The target is a lipocalin-like domain-containing protein from Xanthomonadales; lipocalin folds are typically β-barrels that hold small greasy molecules. The binder is a 63-residue minibinder.

Target sequence: MKRFLLAAFLLSSSIGFTACASSAGKQRATADFTGAWSIDLCNEADPKIPCGAFDLYLHQDNDGRICGEHFVATPGLGRLDESDPATVLGTVSQGVAVVVIRSTRNDALYMARLSLIGDRLHWERVGMIVKGVNDEPPIIPGIKTLARARVKEKLQYQQDIVSSPCEWPEWGP
Starting binder, the first reference: MFKYAIDDNGNLTPKGQEYYEEFMEILDEISDDFTEEEKEKLFETFLYMIELQQEQRERRRRR

Computed backbone of the complex, before any changes:
């Protein structure tokens, strides 16, 4: 009696929920972009030139909002986006993030797409939304894969960014 | 807060409409999995960043 009821119930439950599981298959892994992310930007042709970097410091809220900051410096440290509050804002859907990033150097606004590949962050700058105040080439990278960086205790500012909830007004009523 | 892109009634101004069209053109090419609600939230995020940019320009001029 109990063994037949358990087998019939399990088979029926599996068949009944298989269709629901299929509709959710695109969202197997929930992406969490919270953290510090970094890649060195080096001149491969001349290793004596100091490397620049591209850094992201991100917090992702439970509702999928992303907020944070970036830093970028070209090889040789000649051109920089200095850190500034809220230069990266966006949202996550189905494991992919889209953000708006502001160059602090010239106020250009770009759209970028983020995804996670294992323990790495794939960054793609996809277009310029607002032209900057000059004609300089972008220093925010086009396509890079960033590694997770440590948020050290001595870098309290970075810890605050990574752990602070996203807050900005919503449009309209 | 969004005063040159959104009017007092919550409607897009002509400048806001220009921003919306440019923003959505780029977003629609890369966001197959985003709902319309999520795309509208991203547009609000973009407008907010424009406001932050204006605030920082004001601070720089006063320095």

The site on the target is mostly strand surface. Its center is nonpolar: V98, V100, L109, M111, I129 and V130. Around that lie polar and charged residues (S93, R102, D107, R113) and a loop, W168 to W171, rich in tryptophan. The starting binder lays two helices here, with F23, I26, L27 and I30 on helix 1 and L42, F46 and M49 on helix 2, while R57 and R60 form salt bridges with target D107. Structures and outcomes alike are computed: each effect is an interface score from a structure prediction model, and no experiment has confirmed any of them.

The first design is L12E/F46E. L12, in a loop, has no steady target contact; F46, on helix 2, packs on target V100, L109, I129 and V130. Against the target, the L12E/F46E form is predicted to perform worse than the reference, which stays. E46 keeps only I129. A charged side chain probably suits this nonpolar patch poorly, though the pair is not separated.

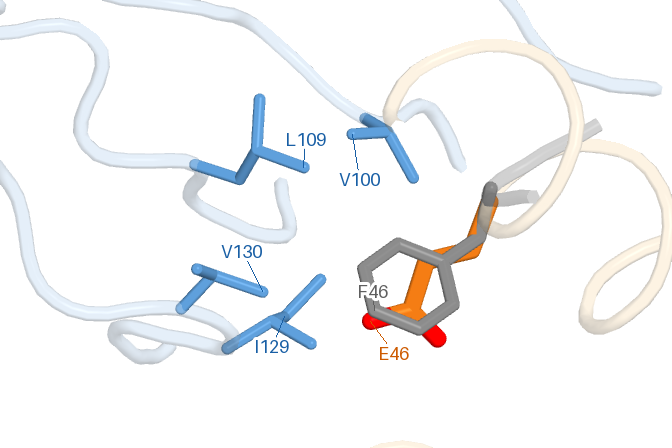
Close-up of F46E, with the old side chain in gray, the new one in orange and target residues V100, L109, I129 and V130 in blue. In every panel, a dashed line is a polar contact in that particular model; the discussion ignores those that don't recur across predictions.

Next is T45V/Q53F, both on helix 2. T45 packs on target L89; Q53 packs on R102 and D107 and hydrogen-bonds to the backbone of D107. The model estimates that T45V/Q53F diminishes binding, so the reference is unchanged. V45 adds contact with W168, and F53 still lies on R102 and D107 but without the hydrogen bond, which a phenylalanine side chain cannot make. That loss may be part of the cost.

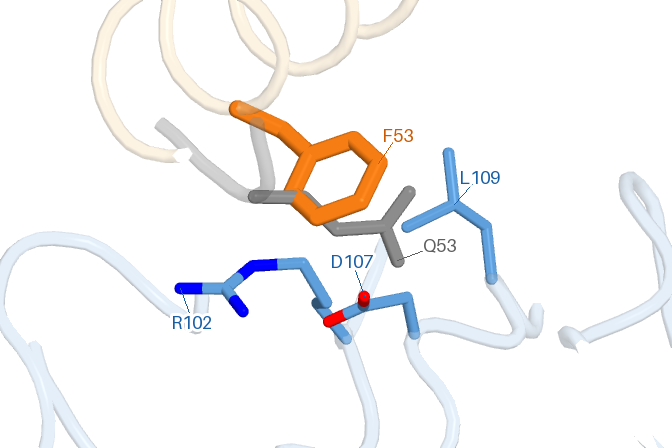
Close-up of Q53F, with target residues R102, D107 and L109.

The design F23E/E40L/L42I touches both helices. F23 packs on target M111 and I129, L42 on G90, T91 and V98, and E40 on nothing steady. All told, the F23E/E40L/L42I variant is predicted to bind the target more weakly, and the reference stands. E23 keeps only M111, I42 keeps only V98, and L40 gains nothing. The likeliest reason is a charge set against nonpolar M111 and I129, but the smaller contact at 42 may also matter.

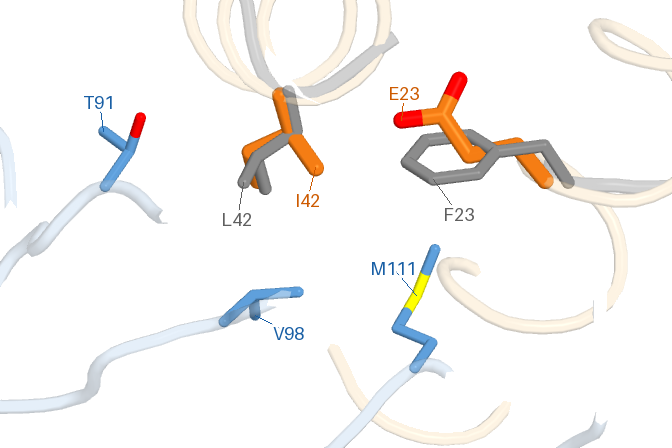
Close-up of F23E and L42I, the old binder laid onto the new pose, with target residues T91, V98 and M111.

I30V/T45A trims one residue on each helix. I30 packs on target V98, M111, R113 and V126; T45 packs on L89. Carrying I30V/T45A, the binder forms a predicted interaction that is stronger than that of the reference, and this design becomes the new reference. V30 itself keeps only V126, while A45 reaches L89 and W168. Elsewhere F2 now packs on P169, Y20 on W171, and the G10 backbone hydrogen-bonds to W171. Perhaps the smaller side chains let the binder settle nearer the tryptophan loop.

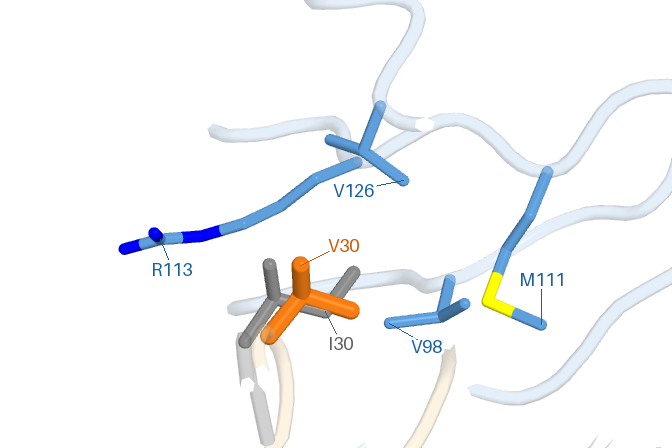
Close-up of I30V, with target residues V98, M111, R113 and V126.

F34I/A45I follows. F34, in the loop between the helices, packs on target T91, S93 and V98; A45 packs on L89 and W168. Annotation by prediction: F34I/A45I, probably a worse binder. The reference is kept. The pose shifts: I34 only grazes V98, I45 adds G90, and both the I6 packing and the G10 hydrogen bond at W171 disappear. Extra bulk at 45 may force the shift, but the change at 34 cannot be ruled out.

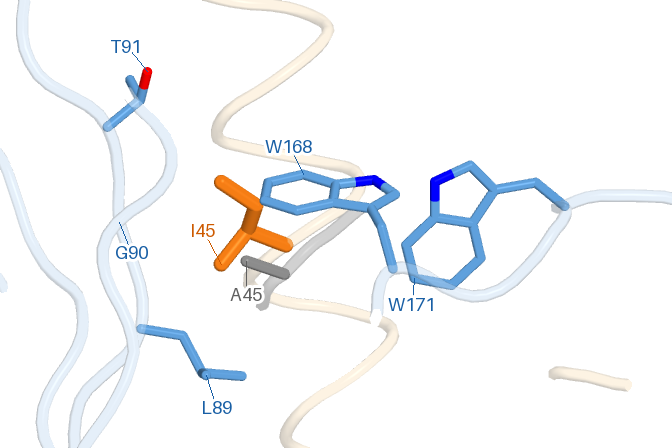
Close-up of A45I, with target residues L89, G90, T91, W168 and W171.

E44T is a single substitution on helix 2. E44 packs on target E170 and W171 and hydrogen-bonds to the backbone of W171. Against the target, the E44T form is predicted to perform on a par with the reference, which is not replaced. T44 packs on W168, E170 and W171 but loses the hydrogen bond. Removing a negative charge beside E170 may offset that loss.

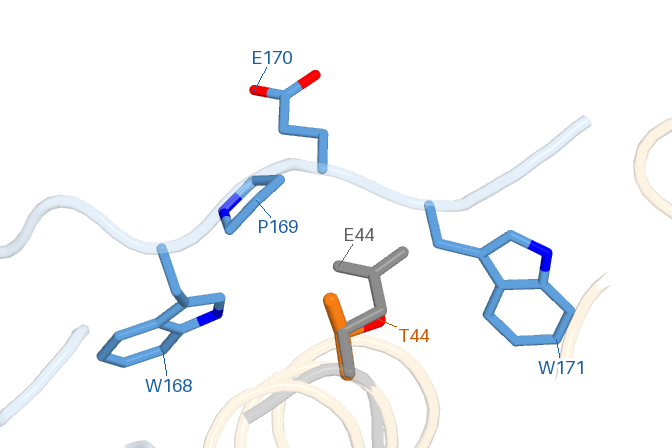
Close-up of E44T, with target residues W168, P169, E170 and W171.

In F34H/E38H/A45L, F34 starts on target T91, S93 and V98, E38 packs on and hydrogen-bonds to S93, and A45 packs on L89 and W168. The model estimates that F34H/E38H/A45L diminishes binding by a large margin; the reference holds. H34 gains hydrogen bonds to T91, H38 leaves S93 for W171, and L45 trades L89 for G90. Contacts of I6 and G10 with W171 vanish. The new polar contacts evidently do not compensate, and bulk at 45 is again a suspect, though no single change can be blamed.

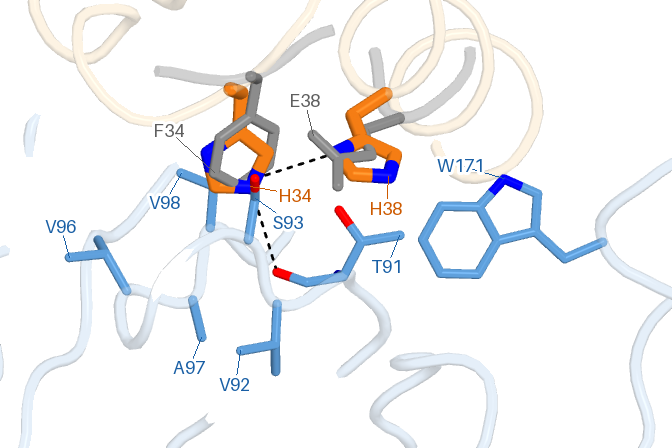
Close-up of F34H and E38H, with target residues T91, V92, S93, V96, A97, V98 and W171.

Y19S/F23W/E38D comes next. On helix 1, Y19 only brushes target V130 and F23 packs on V100, M111 and I129; on helix 2, E38 packs on and hydrogen-bonds to S93. All told, the Y19S/F23W/E38D variant is predicted to bind the target more weakly, and the reference remains. W23 touches the same residues as F23, D38 keeps its hydrogen bond, and S19 touches nothing steady. Contacts of G10 and Y20 with W171 go. The larger tryptophan ring may fit less easily, but the contacts do not settle the cause.

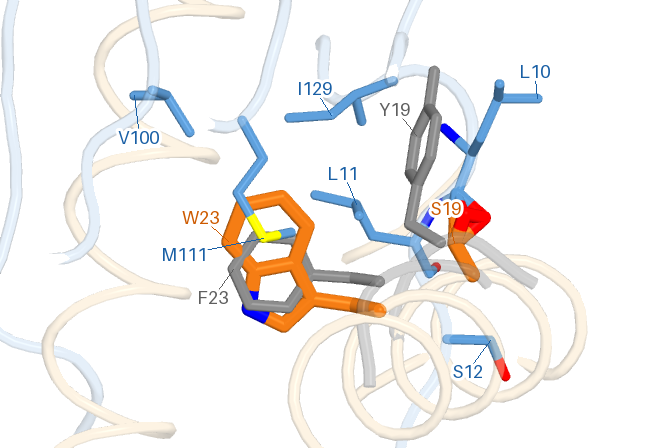
Close-up of F23W and Y19S, the old binder laid onto the new pose, with target residues L10, L11, S12, V100, M111 and I129.

K41Y stands alone. K41, on helix 2, packs on target T91. Carrying K41Y, the binder forms a predicted interaction that is weaker than that of the reference, which carries on. Y41 makes only marginal contact with R65, T91 and W168, and G10 and Y20 lose W171. The bulky ring seems to find no firm footing here.

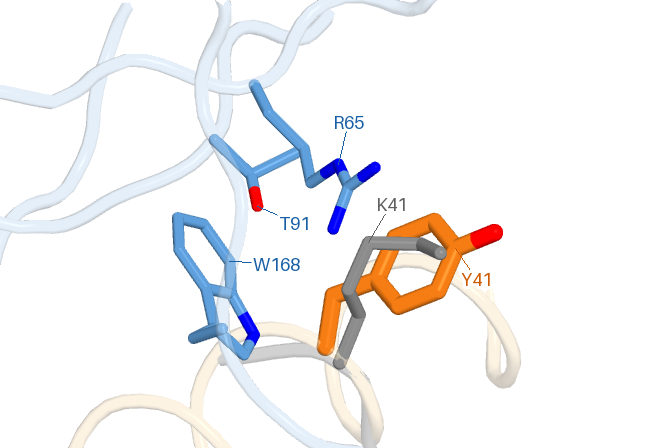
Close-up of K41Y, the old binder laid onto the new pose, with target residues R65, T91 and W168.

L27K/F34Y changes helix 1 and the loop after it. L27 packs on target V98 and M111; F34 packs on T91, S93 and V98. Annotation by prediction: L27K/F34Y, probably a worse binder. The reference does not move. Y34 keeps its packing and adds hydrogen bonds to T91, V96 and V98, whereas K27 loses all steady contact. A charged lysine is a poor match for V98 and M111, which probably outweighs what the tyrosine gains.

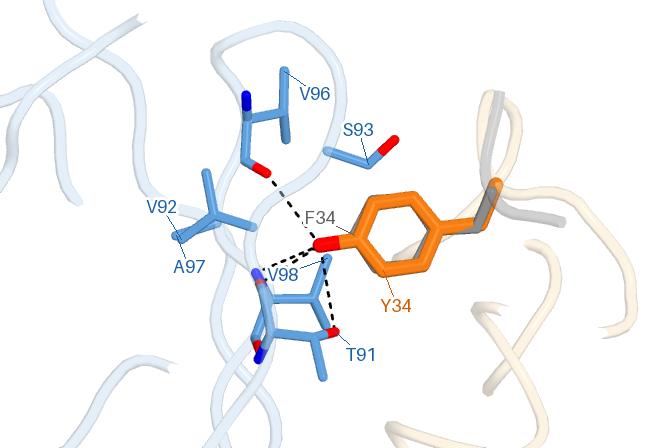
Close-up of F34Y, with target residues T91, V92, S93, V96, A97 and V98.

F2Y/Q56D joins a loop change to one on helix 2. F2 packs on target P169; Q56 hydrogen-bonds to D84 and R102. Against the target, the F2Y/Q56D form is predicted to perform on a par with the reference, so nothing is carried forward. Y2 still packs on P169, as another aromatic ring can. D56 loses both hydrogen bonds and sits near D84, like charge against like. New hydrogen bonds from K41 to D63 and from the V30 backbone to R113 may make up for this.

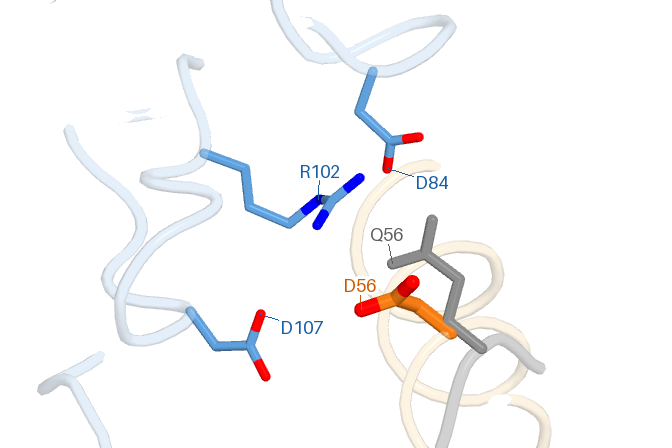
Close-up of Q56D, with target residues D84, R102 and D107.

E40R is another single substitution on helix 2, where E40 packs on target W171. The model estimates that E40R boosts binding, and the reference now carries R40. The arginine keeps the packing on W171 and adds a hydrogen bond to its backbone, a likely source of the gain. Elsewhere F2 also reaches W171, while Y20 leaves it and Q56 loses R102.

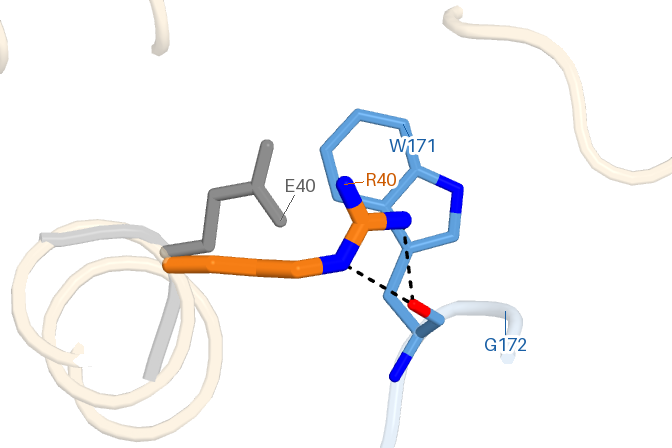
Close-up of E40R, with target residues W171 and G172.

F2I/L12V/Q56N works mostly at the loop end. F2 packs on target P169 and W171, L12 on W171, and Q56 hydrogen-bonds to D84. All told, the F2I/L12V/Q56N variant is predicted to bind the target more weakly, and the reference stays put. I2 and V12 have no steady contact, and N56 barely meets D84 and R102. Smaller side chains, one of them no longer aromatic, probably cover the tryptophan loop less well.

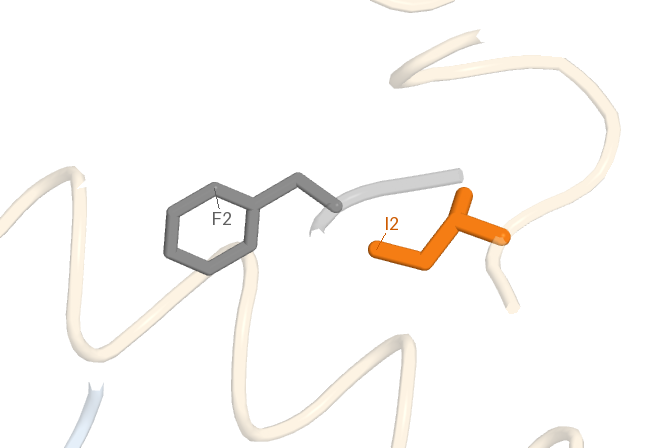
Close-up of F2I, the old binder laid onto the new pose, with no target residue close enough to be drawn.

I26V/D32L/F34I spans helix 1 and the following loop. I26 packs on target M111, G127 and I129, F34 on T91, S93 and V98, and D32 on nothing steady. Carrying I26V/D32L/F34I, the binder forms a predicted interaction that is stronger than that of the reference, and it takes over as reference. V26 keeps the contacts of I26, L32 now packs on V96, and I34 keeps only S93. V30 gains V98 and M111. Replacing a charge with a nonpolar side chain beside V96 may help, but the shares are not separable.

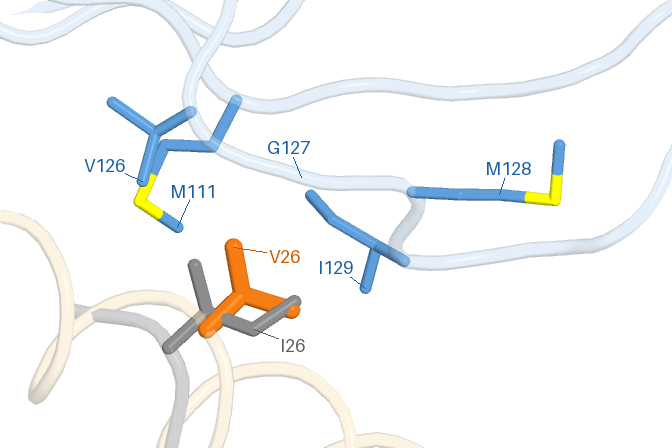
Close-up of I26V, with target residues M111, V126, G127, M128 and I129.

F23I tests helix 1 by itself. F23 packs on target M111. Annotation by prediction: F23I, probably a worse binder. The reference is retained. I23 only skims M111 and I129, and F2 loses W171. The smaller, non-aromatic side chain probably fills this spot less well.

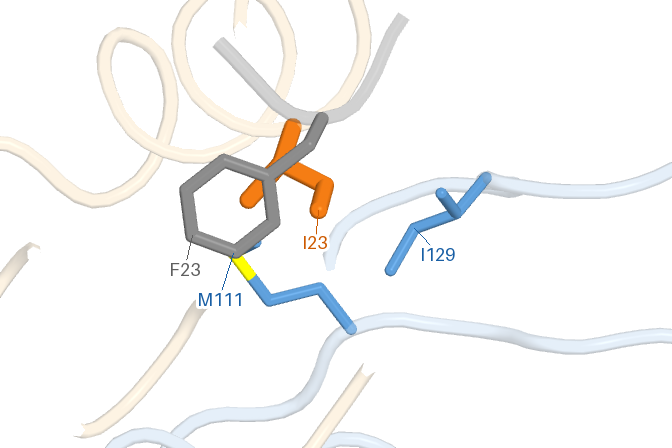
Close-up of F23I, with target residues M111 and I129.

F2V/V30L/M49N reaches across the interface. F2 packs on target P169 and W171; V30 packs on V98, M111 and V126, with a backbone hydrogen bond to R113; M49 packs broadly, from T87, V88 and L89 to V100, I101, R102 and L109. Against the target, the F2V/V30L/M49N form is predicted to perform worse than the reference, which survives. V2 touches nothing steady and L30 loses the hydrogen bond. N49 gains hydrogen bonds to T87, V100 and R102 but gives up packing on T87, V88 and I101. A polar side chain in a largely nonpolar setting is one plausible cost among several.

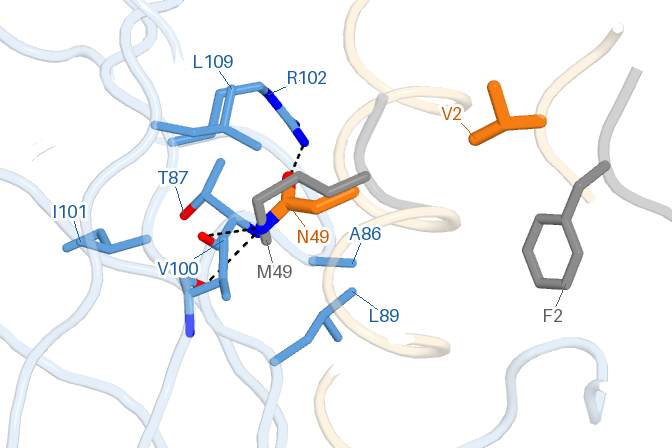
Close-up of M49N and F2V, with target residues A86, T87, L89, V100, I101, R102 and L109.

K41R/E44S/L52I lies entirely on helix 2. K41 hydrogen-bonds to the backbone of target D63, E44 packs on E170 and W171 and hydrogen-bonds to the backbone of W171, and L52 barely meets A86. The model estimates that K41R/E44S/L52I boosts binding, and this design becomes the reference. R41 keeps the D63 bond, packs on R65 and W168 and forms a salt bridge with E170, despite like charge near R65. S44 keeps its hydrogen bond; I52 stays marginal. Placing positive charge by E170 and removing negative charge there probably both help.

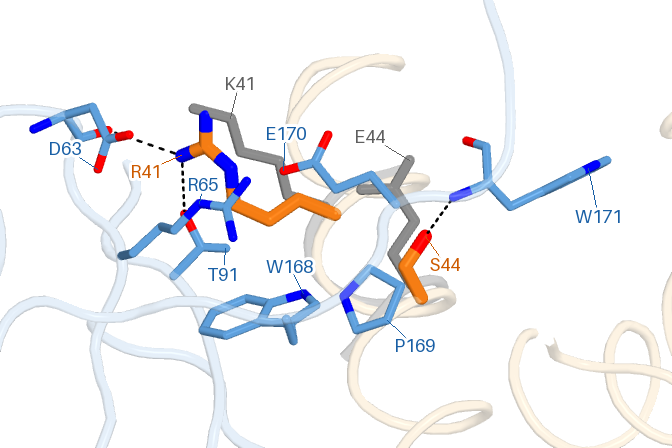
Close-up of K41R and E44S, with target residues D63, R65, T91, W168, P169, E170 and W171.

E22K/L32V/M49L follows. E22 barely meets target I129, L32 packs on V96, and M49 packs broadly on the strands. All told, the E22K/L32V/M49L variant is predicted to bind the target no differently, so the reference is not updated. K22 packs on I129, V32 moves to V98 and R113, and L49 keeps most of the methionine's contacts but not V88 or R102. One nonpolar side chain replacing another at 49 may explain the small effect.

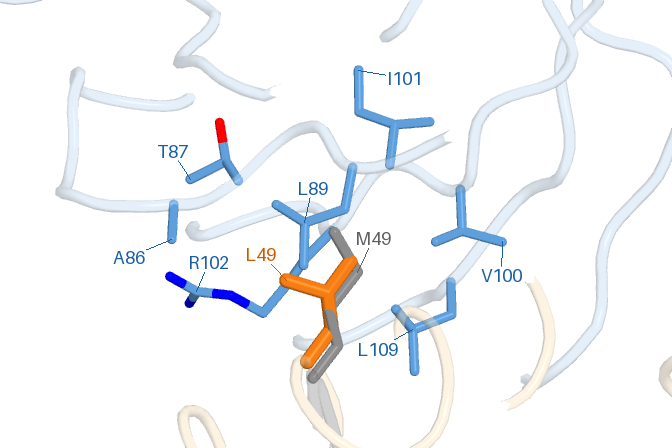
Close-up of M49L, with target residues A86, T87, L89, V100, I101, R102 and L109.

V26L/E29M/L42V returns to the helix packing. V26 packs on target M111, G127 and I129, E29 barely meets R113 and V126, and L42 packs on V98, V99, V100 and M111. Carrying V26L/E29M/L42V, the binder forms a predicted interaction that is weaker than that of the reference, which keeps its place. L26 holds the same contacts and M29 stays marginal, but V42 keeps only V98. The shorter side chain at 42 is the clearest loss, though not an isolated one.

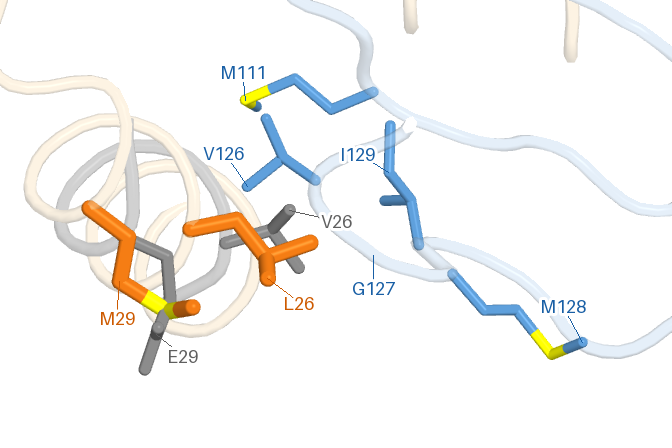
Close-up of V26L and E29M, with target residues M111, V126, G127, M128 and I129.

The best design overall is therefore the K41R/E44S/L52I form, which also carries I26V, I30V, D32L, F34I, E40R and T45A. It is predicted to bind far more strongly than the starting binder, and its modelled interface is confident.

Final binder: MFKYAIDDNGNLTPKGQEYYEEFMEVLDEVSLDITEEEKRRLFSAFLYMIEIQQEQRERRRRR

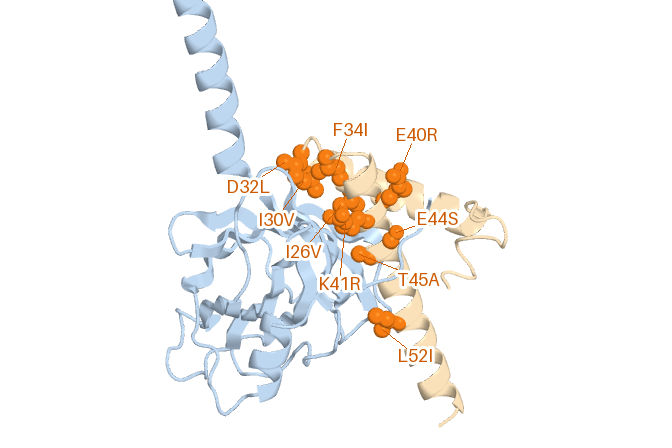
The whole final complex, target in pale blue and binder in pale orange, with the side chains that differ from the start as orange spheres.

What the predictions favor is a nonpolar core with well-placed charge at its edges. Binder position 23 wants phenylalanine: isoleucine alone weakens the prediction, and glutamate and tryptophan fall in weaker sets. Positions 42, 46 and 49 face the target's nonpolar strands and favor leucine, phenylalanine and methionine, with leucine perhaps tolerated at 49. Valine serves at 26 and 30. Position 45 seems to want a small side chain, since alanine sits in a stronger pair and valine, isoleucine and leucine all sit in weaker sets. Position 34 stays unclear, because isoleucine appears in both a stronger and a weaker design.

By the target's tryptophan loop, an aromatic residue at 2 looks useful, as isoleucine and valine there lose contact. Arginine at 40 is the best-supported charge, having been tried alone; arginine at 41 suits E170, and tyrosine there does not. A small polar residue at 44 is acceptable. R57 and R60, never varied, pair with target D107. The things to avoid are charge against M111 and I129, bulk at 45, and new hydrogen bonds bought by giving up nonpolar packing.